# Mutating a helical minibinder against SurE

The starting design was an 87-residue helical minibinder, modelled with its second and third helices resting against the bacterial 5'-nucleotidase SurE.

Target sequence: MKILVSNDDGIDSLGIQVLVETLKTIADVTVVAPLKEQSAMGHAITMKTPLRVIKYYKNGEFFGYAVDGTPADCVKMGIRNIMETPPNIVISGINHGSNTAVNTVYSGTVSAAREAAIMDVQAIAVSVTSHTATKFEYAAKICKLLAYKLLSEPLVRGTFLNVNVPDLDEKDVKGIVFTKQGKSKWDDIYEKRQDPYGRDYYWLTGNLVVSDVEPDTDQGAINNNYVSITPHHFDSTDYKTYEVIRNWKI

Starting binder: MITREEWKKMNSEELKDEAMILLFELLEELKKYEEKNGDAEDSEEYRKIKAIRKKAFDYIFDNEEDEEELITALEKVQKALEEFSKQ

Modelled complex:
Amino acid sequence: MKILVSNDDGIDSLGIQVLVETLKTIADVTVVAPLKEQSAMGHAITMKTPLRVIKYYKNGEFFGYAVDGTPADCVKMGIRNIMETPPNIVISGINHGSNTAVNTVYSGTVSAAREAAIMDVQAIAVSVTSHTATKFEYAAKICKLLAYKLLSEPLVRGTFLNVNVPDLDEKDVKGIVFTKQGKSKWDDIYEKRQDPYGRDYYWLTGNLVVSDVEPDTDQGAINNNYVSITPHHFDSTDYKTYEVIRNWKI
Amino acid sequence: MITREEWKKMNSEELKDEAMILLFELLEELKKYEEKNGDAEDSEEYRKIKAIRKKAFDYIFDNEEDEEELITALEKVQKALEEFSKQ
């Protein structure tokens, strides 16, 4: 089994280290990850500037490849250039901080998995819900089981899994729920301020309004101390709305 | 080839890891057989091996485990894998 591992937090993160250590018990692991953290970039690829790839070592031992690009760049570089044959699966994580509801749109962690799905490779994005998380072993164990499940029972092309794990000890997690992407939205504003020269500048402020409380949504499941596993597609077509508008006369 | 005594020395996590490795290898051999044989489901031996793999696969995800049953299934998987690799 060949696994390509990437992330959002950068190649030196604890989350990717724990993930790689866990996956190596069952697979050949290739790491291709950003040289430094790539927060809130969304699904971006680098087209107008060159990418650099360097070998990255931990304690004198080869760990993987660091790329001066986005998480999606790392997945594309891994599949197209670094690996001699395509991986069986791509796993992006483990992110510190959840990626649920509307936040999945902005996530580099999720975007790396989506890039793999675009390239016809089975994929998992995995996050732990706390930005200060230090315990990744349970999330890594879930990824190992899901990787094996996906290879045994492949999903439809263009599908990837988005996994959110509560920052709890394994014994305190209530179980695993297969979920829908939540509909929670930001109630945000730009706070206007002035610099010492009287020039306007703005801070984005506000709160995520959690409207999804049901345990069958990603946000609802993690708020109730469940692991959330959500199937995603890269195909953004709203097929229900397509059936409505296809009959329009314009 | 892993003996029964060697499997019994493994903790639950190690045993599941070995199961995943063996079952993935058998899945690849089953795919090769299917590619060579358009009517693979007509073979009683193919169906029997597929059933052995499925039983061991379902055990990995079962929260109520009988490790003796898993080890027995893995012995059959390991034997089936050896027989397939000779074809």

On binder helix 2, E13 and D17 formed salt bridges with the target's K141 and K144, and D17 also hydrogen-bonded to target T25. Binder M20, I21, L23, F24 and L27 covered a patch made of the target's M1, I26, L145, Y148, L151 and S152. From helix 3, F57, I60 and F61 gathered around target Y148.

Every structure and outcome here was computed rather than measured, with effects judged by comparing predicted interfaces. Each round mutated the parent sequence, meaning the best binder up to that point.

## Round 1: I60->L

The first mutation, I60->L on helix 3, gave a binder predicted to hold the target about as tightly as the parent sequence. Isoleucine had rested against target Y148, whereas leucine found no lasting partner, and binder E13 lost its salt bridge to K141. Neither loss seemed to matter much, and I60 stayed.

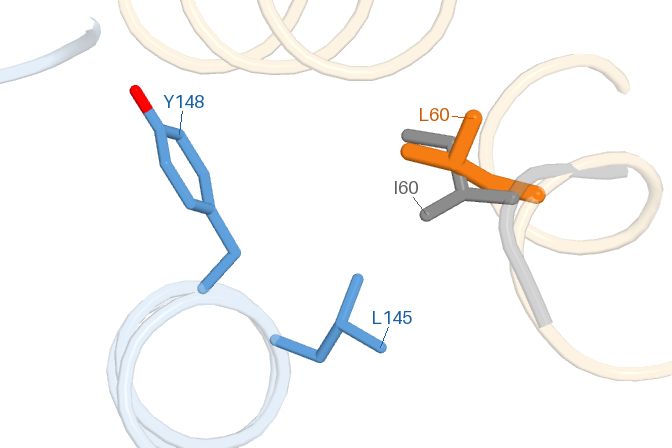
I60->L near target L145 and Y148, with the old side chain in gray, the new one in orange and target residues in blue. Throughout, dashed lines are the polar contacts of just the one model drawn; only those that persist from model to model count as bonds in the text.

## Round 2: R53->H

With R53->H on helix 3, the modelled complex strengthened. Arginine had only grazed target Y148 and S152, while histidine hydrogen-bonded to Y148, as did the backbone of binder L23. The shorter, stiffer side chain probably met the tyrosine hydroxyl more readily. The E13 bridge to target K141 was lost, but H53 was carried forward.

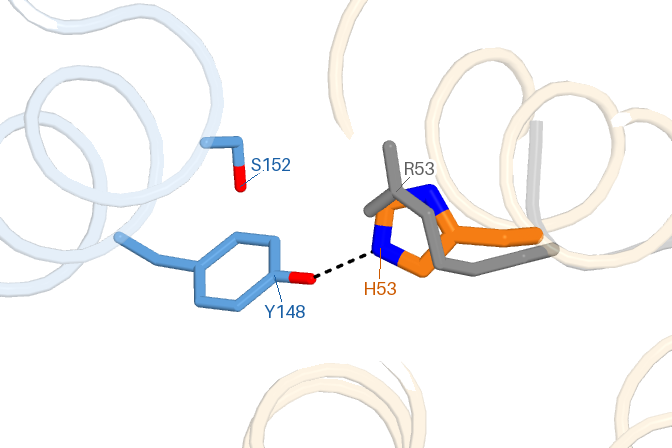
R53->H beside target Y148 and S152.

## Round 3: F24->E and L27->R

For the variant combining F24->E and L27->R, predicted binding was far worse. On helix 2, F24 had lain against target M1, Y148 and L151, with L27 at the fringe near S152. The variant could not be placed reliably on the target. Putting charges against a largely nonpolar patch is a plausible cause, though neither mutation can be singled out. Both were dropped.

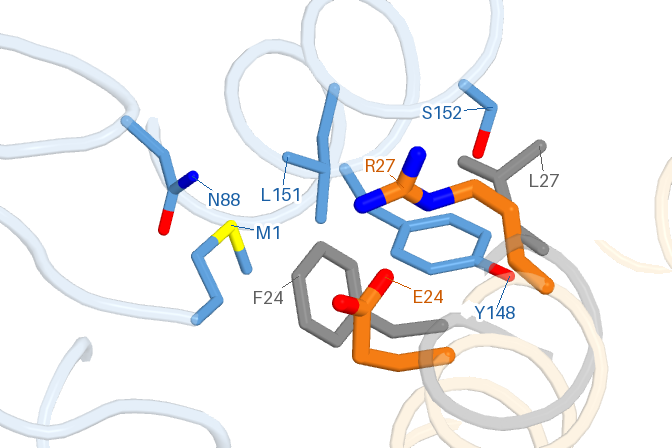
F24->E and L27->R with target M1, N88, Y148, L151 and S152.

## Round 4: M20->I and K31->R

Relative to the parent sequence, M20->I and K31->R together made the predicted interaction stronger. Methionine had reached target I26, K144, L145 and Y148, while the more compact isoleucine kept to I26 and Y148. Farther along helix 2, lysine had just brushed target L151, but arginine hydrogen-bonded to its backbone. Arginine's guanidinium group suits exposed carbonyls, which may have helped, but the credit belongs to the pair. Both were kept.

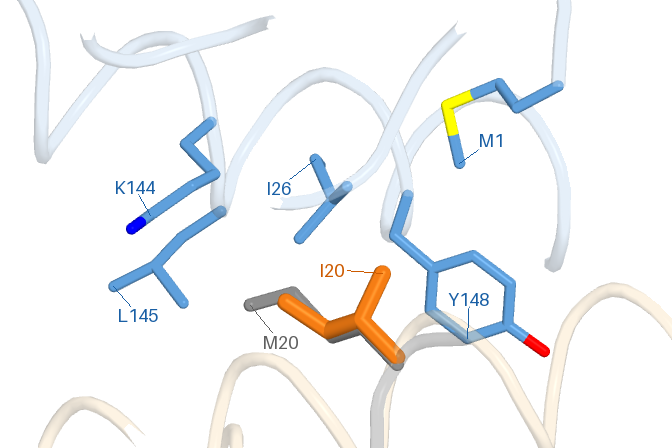
M20->I among target M1, I26, K144, L145 and Y148.

## Round 5: I20->L

The I20->L variant showed poorer predicted binding. Leucine touched the same target residues, I26 and Y148, and binder H53 even gained packing against Y148, so the contacts do not explain the decline. Isoleucine, which branches nearer the backbone, may simply have fitted better. It remained.

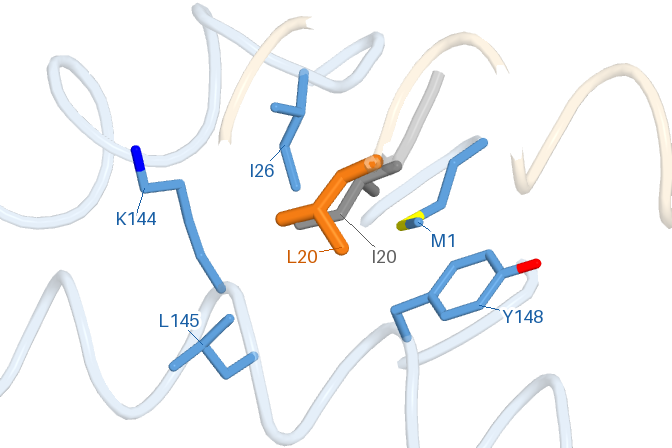
I20->L among target M1, I26, K144, L145 and Y148.

## Round 6: F57->E

Next came F57->E on helix 3, and the result was a tighter predicted binder than the parent sequence. Phenylalanine had spread across target Y148, K149, S152 and E153. Glutamate still leaned on Y148 and hydrogen-bonded to both it and S152, suggesting that these hydroxyls preferred an acceptor to a nonpolar ring.

Elsewhere, binder L27 settled against S152 and R31 bonded to that residue's backbone. Binder D17 lost some packing with K144, and L23 lost its backbone bond to Y148. E57 joined the parent sequence.

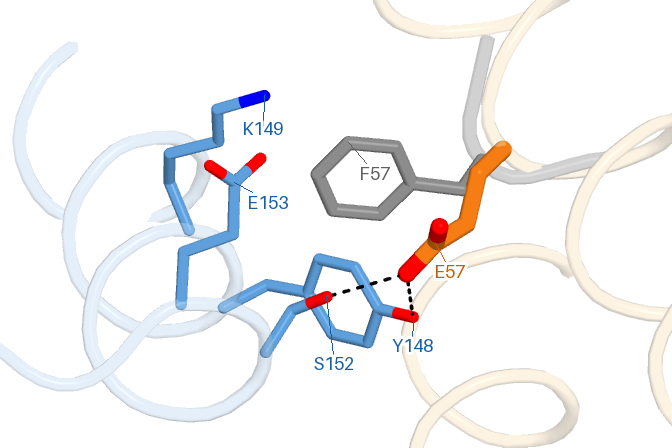
F57->E facing target Y148, K149, S152 and E153.

## Round 7: F24->Y

After F24->Y, the modelled complex held together about as well as before. Tyrosine covered target M1, Y148 and L151 just as phenylalanine had, and its hydroxyl picked up no hydrogen bond. The shared aromatic ring was presumably what counted, and F24 was retained.

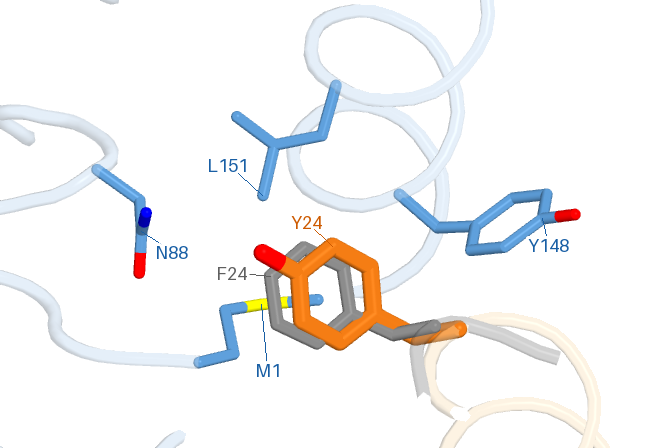
F24->Y with target M1, N88, Y148 and L151.

## Round 8: E82->K

For the E82->K variant, the interface was predicted to bind no differently. This position lay on helix 4, and neither side chain engaged the target, which likely explains why even a charge reversal went unnoticed. The mutation was not kept.

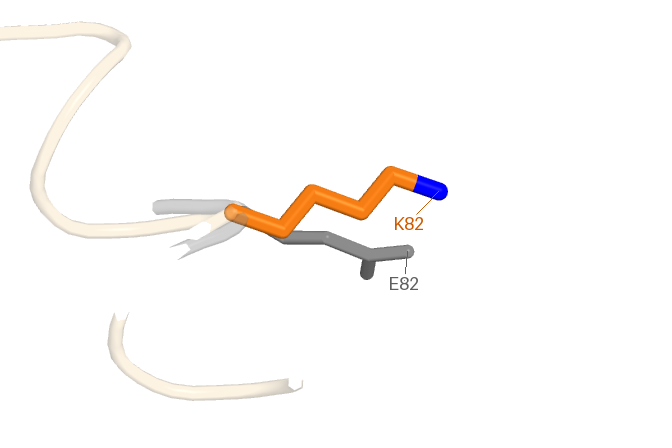
E82->K, with no target residue close enough to draw.

## Round 9: L70->F

Relative to the parent sequence, L70->F made the predicted interaction neither stronger nor weaker. Also on helix 4, the larger ring made no more lasting contact with the target than leucine had. L70 stayed.

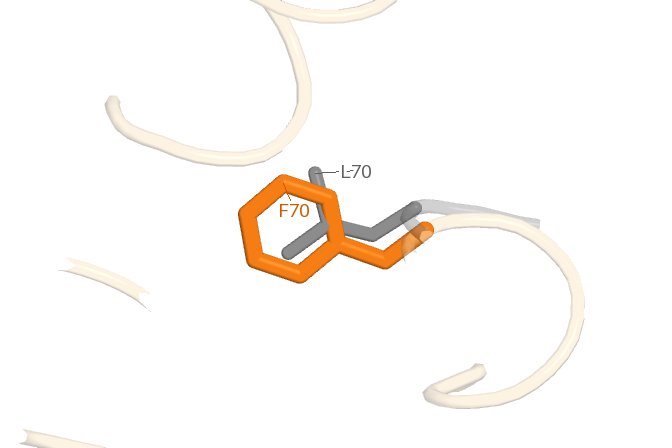
L70->F, with no target residue near enough to show.

## Round 10: I60->L

The I60->L variant, made this time in the updated parent sequence, showed better predicted binding. Isoleucine now only skimmed target L145, whereas leucine nestled against it, and binder I20 gained contact with K144.

The same swap had been neutral in round 1. The intervening mutations may have shifted helix 3 enough for leucine to reach a nonpolar partner, a reminder that a mutation's value can depend on its neighbours. L60 was adopted.

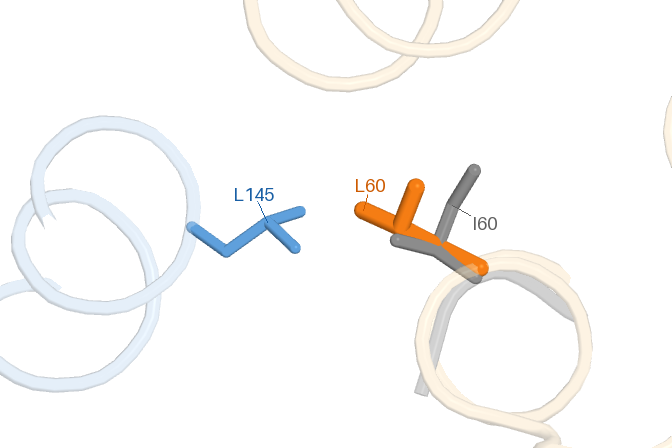
I60->L next to target L145.

## Round 11: D17->M and F24->M

Pairing D17->M with F24->M gave a far looser predicted binder than the parent sequence. D17 had touched target I26, hydrogen-bonded to T25 and formed a salt bridge with K144, while F24 had covered M1, Y148 and L151. No dependable binding arrangement emerged for the variant. Methionine offers neither aspartate's charge nor phenylalanine's flat ring, so either loss could have been responsible. Both mutations were discarded.

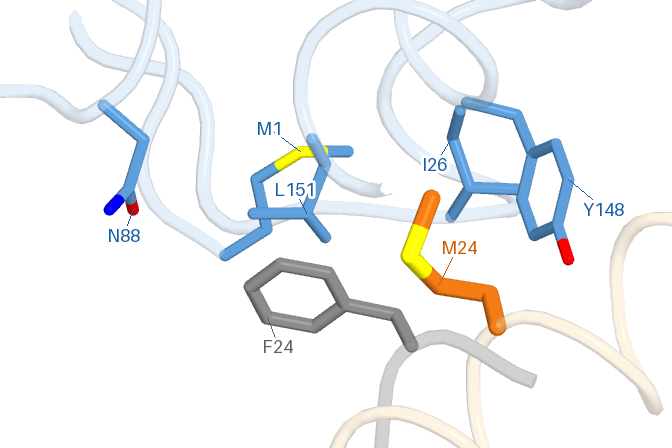
F24->M with target M1, I26, N88, Y148 and L151.

## Round 12: I20->W and E57->M

With I20->W and E57->M, the modelled complex weakened sharply, and the binder's position became uncertain. I20 had fitted among target I26, K144 and Y148, where tryptophan may have been too bulky. Methionine also could not be expected to replace E57's hydrogen bonds to Y148 and S152. The two effects could not be separated, and the parent sequence stood.

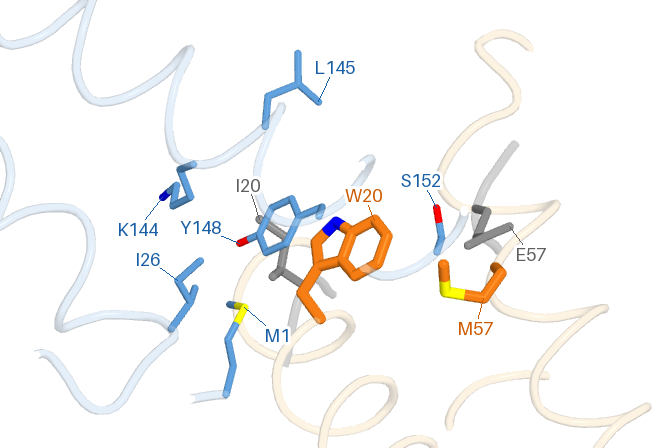
I20->W and E57->M with target M1, I26, K144, L145, Y148 and S152.

## Round 13: D17->L and R31->H

For the variant carrying D17->L and R31->H, predicted binding was much worse, with no trustworthy placement on the target. The pair altered polar anchors at opposite ends of helix 2. Leucine cannot reproduce D17's bonds to target T25 and K144, and histidine may be too short to reach the L151 and S152 backbone as R31 had. Either could explain the result, and neither was kept.

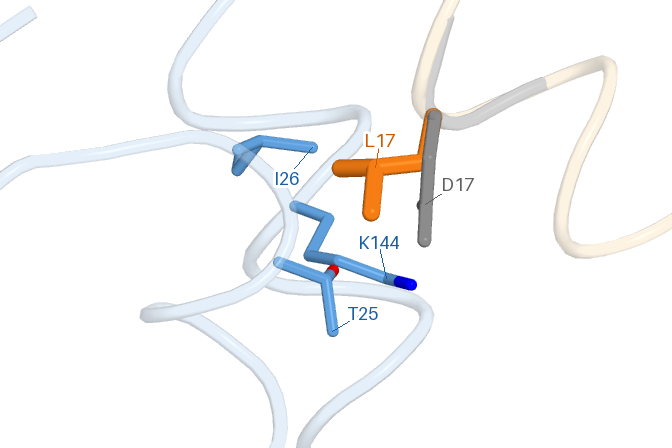
D17->L near target T25, I26 and K144, with the variant laid onto the earlier design's pose.

## Round 14: L27->Q

Relative to the parent sequence, L27->Q made the predicted interaction far weaker. Glutamine still touched target S152, as leucine had, but binder R31 lost its bond to the S152 backbone. That small difference hardly accounts for so large a drop. Leucine may have sheltered this edge of the interface in a way a polar side chain could not, which would also fit round 3. L27 stayed.

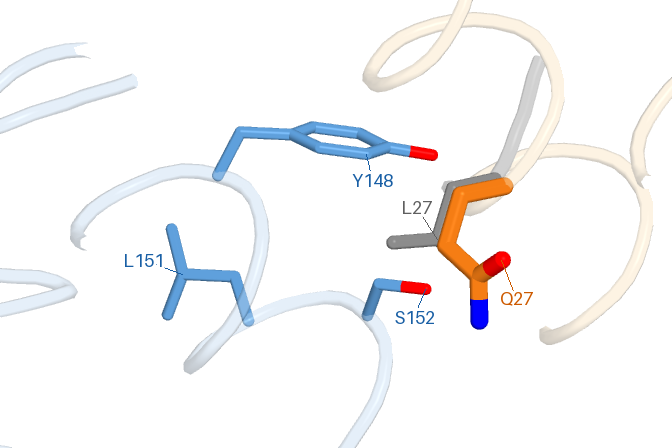
L27->Q beside target Y148, L151 and S152.

## Round 15: I20->F and F61->Y

The variant with I20->F and F61->Y showed poorer predicted binding. F20 added target L145 to isoleucine's contacts. On helix 3, Y61 kept phenylalanine's packing against L145, Y148 and K149 and hydrogen-bonded to the L145 and K149 backbone. However, binder R31 lost its bond to S152. The extra bulk may have nudged the binder out of position, so more contacts did not mean a better fit. Both mutations were dropped.

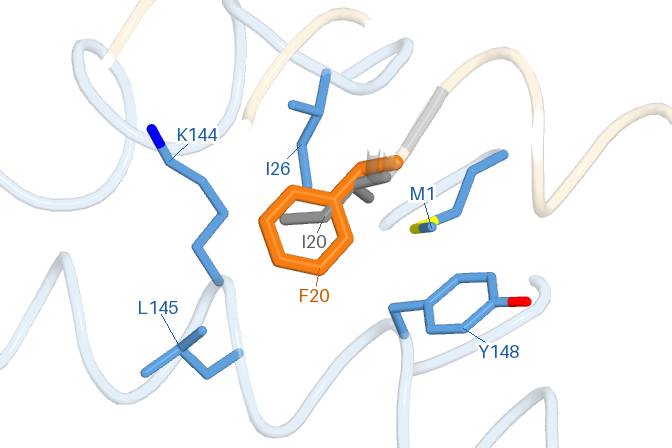
I20->F among target M1, I26, K144, L145 and Y148.

## The final design

The best design came from round 10 and carried M20->I, K31->R, R53->H, F57->E and I60->L. It was predicted to bind far better than the starting design, with a confidently modelled interface.

Final binder: MITREEWKKMNSEELKDEAIILLFELLEELRKYEEKNGDAEDSEEYRKIKAIHKKAEDYLFDNEEDEEELITALEKVQKALEEFSKQ

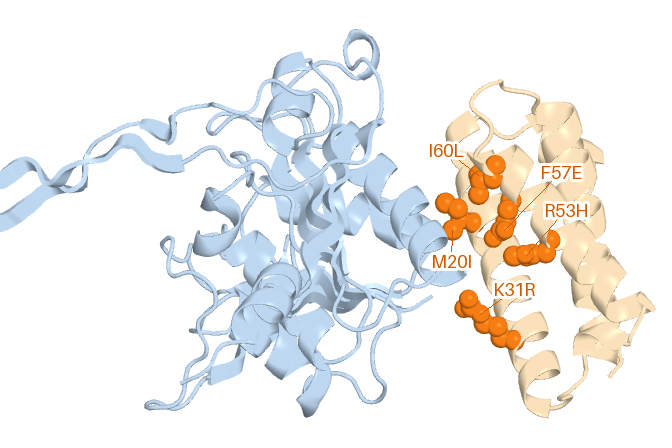
The final complex, with the target in pale blue, the binder in pale orange and side chains that differ from the start as orange spheres.

## What SurE wants from a binder

The predictions favor a nonpolar centre around target Y148, bordered by well-placed polar groups. On the binder, that means isoleucine at 20, an aromatic ring at 24, leucine at 27, and L60 and F61 against target L145. Binder I21 and L23 complete the patch, though neither was varied.

Around it, the models favor H53 and E57 as hydrogen-bond partners for Y148, with E57 also reaching S152. R31 holds the target backbone at L151 and S152, while acidic E13 and D17 meet K141 and K144. The evidence for D17 and R31 comes only from paired mutations.

The predictions argue against a polar residue at 27 and leucine at 20. More tentatively, they discourage bulky rings at 20, losing the ring at 24, or making D17 nonpolar. The helix 4 positions tried, 70 and 82, offered no predicted gain.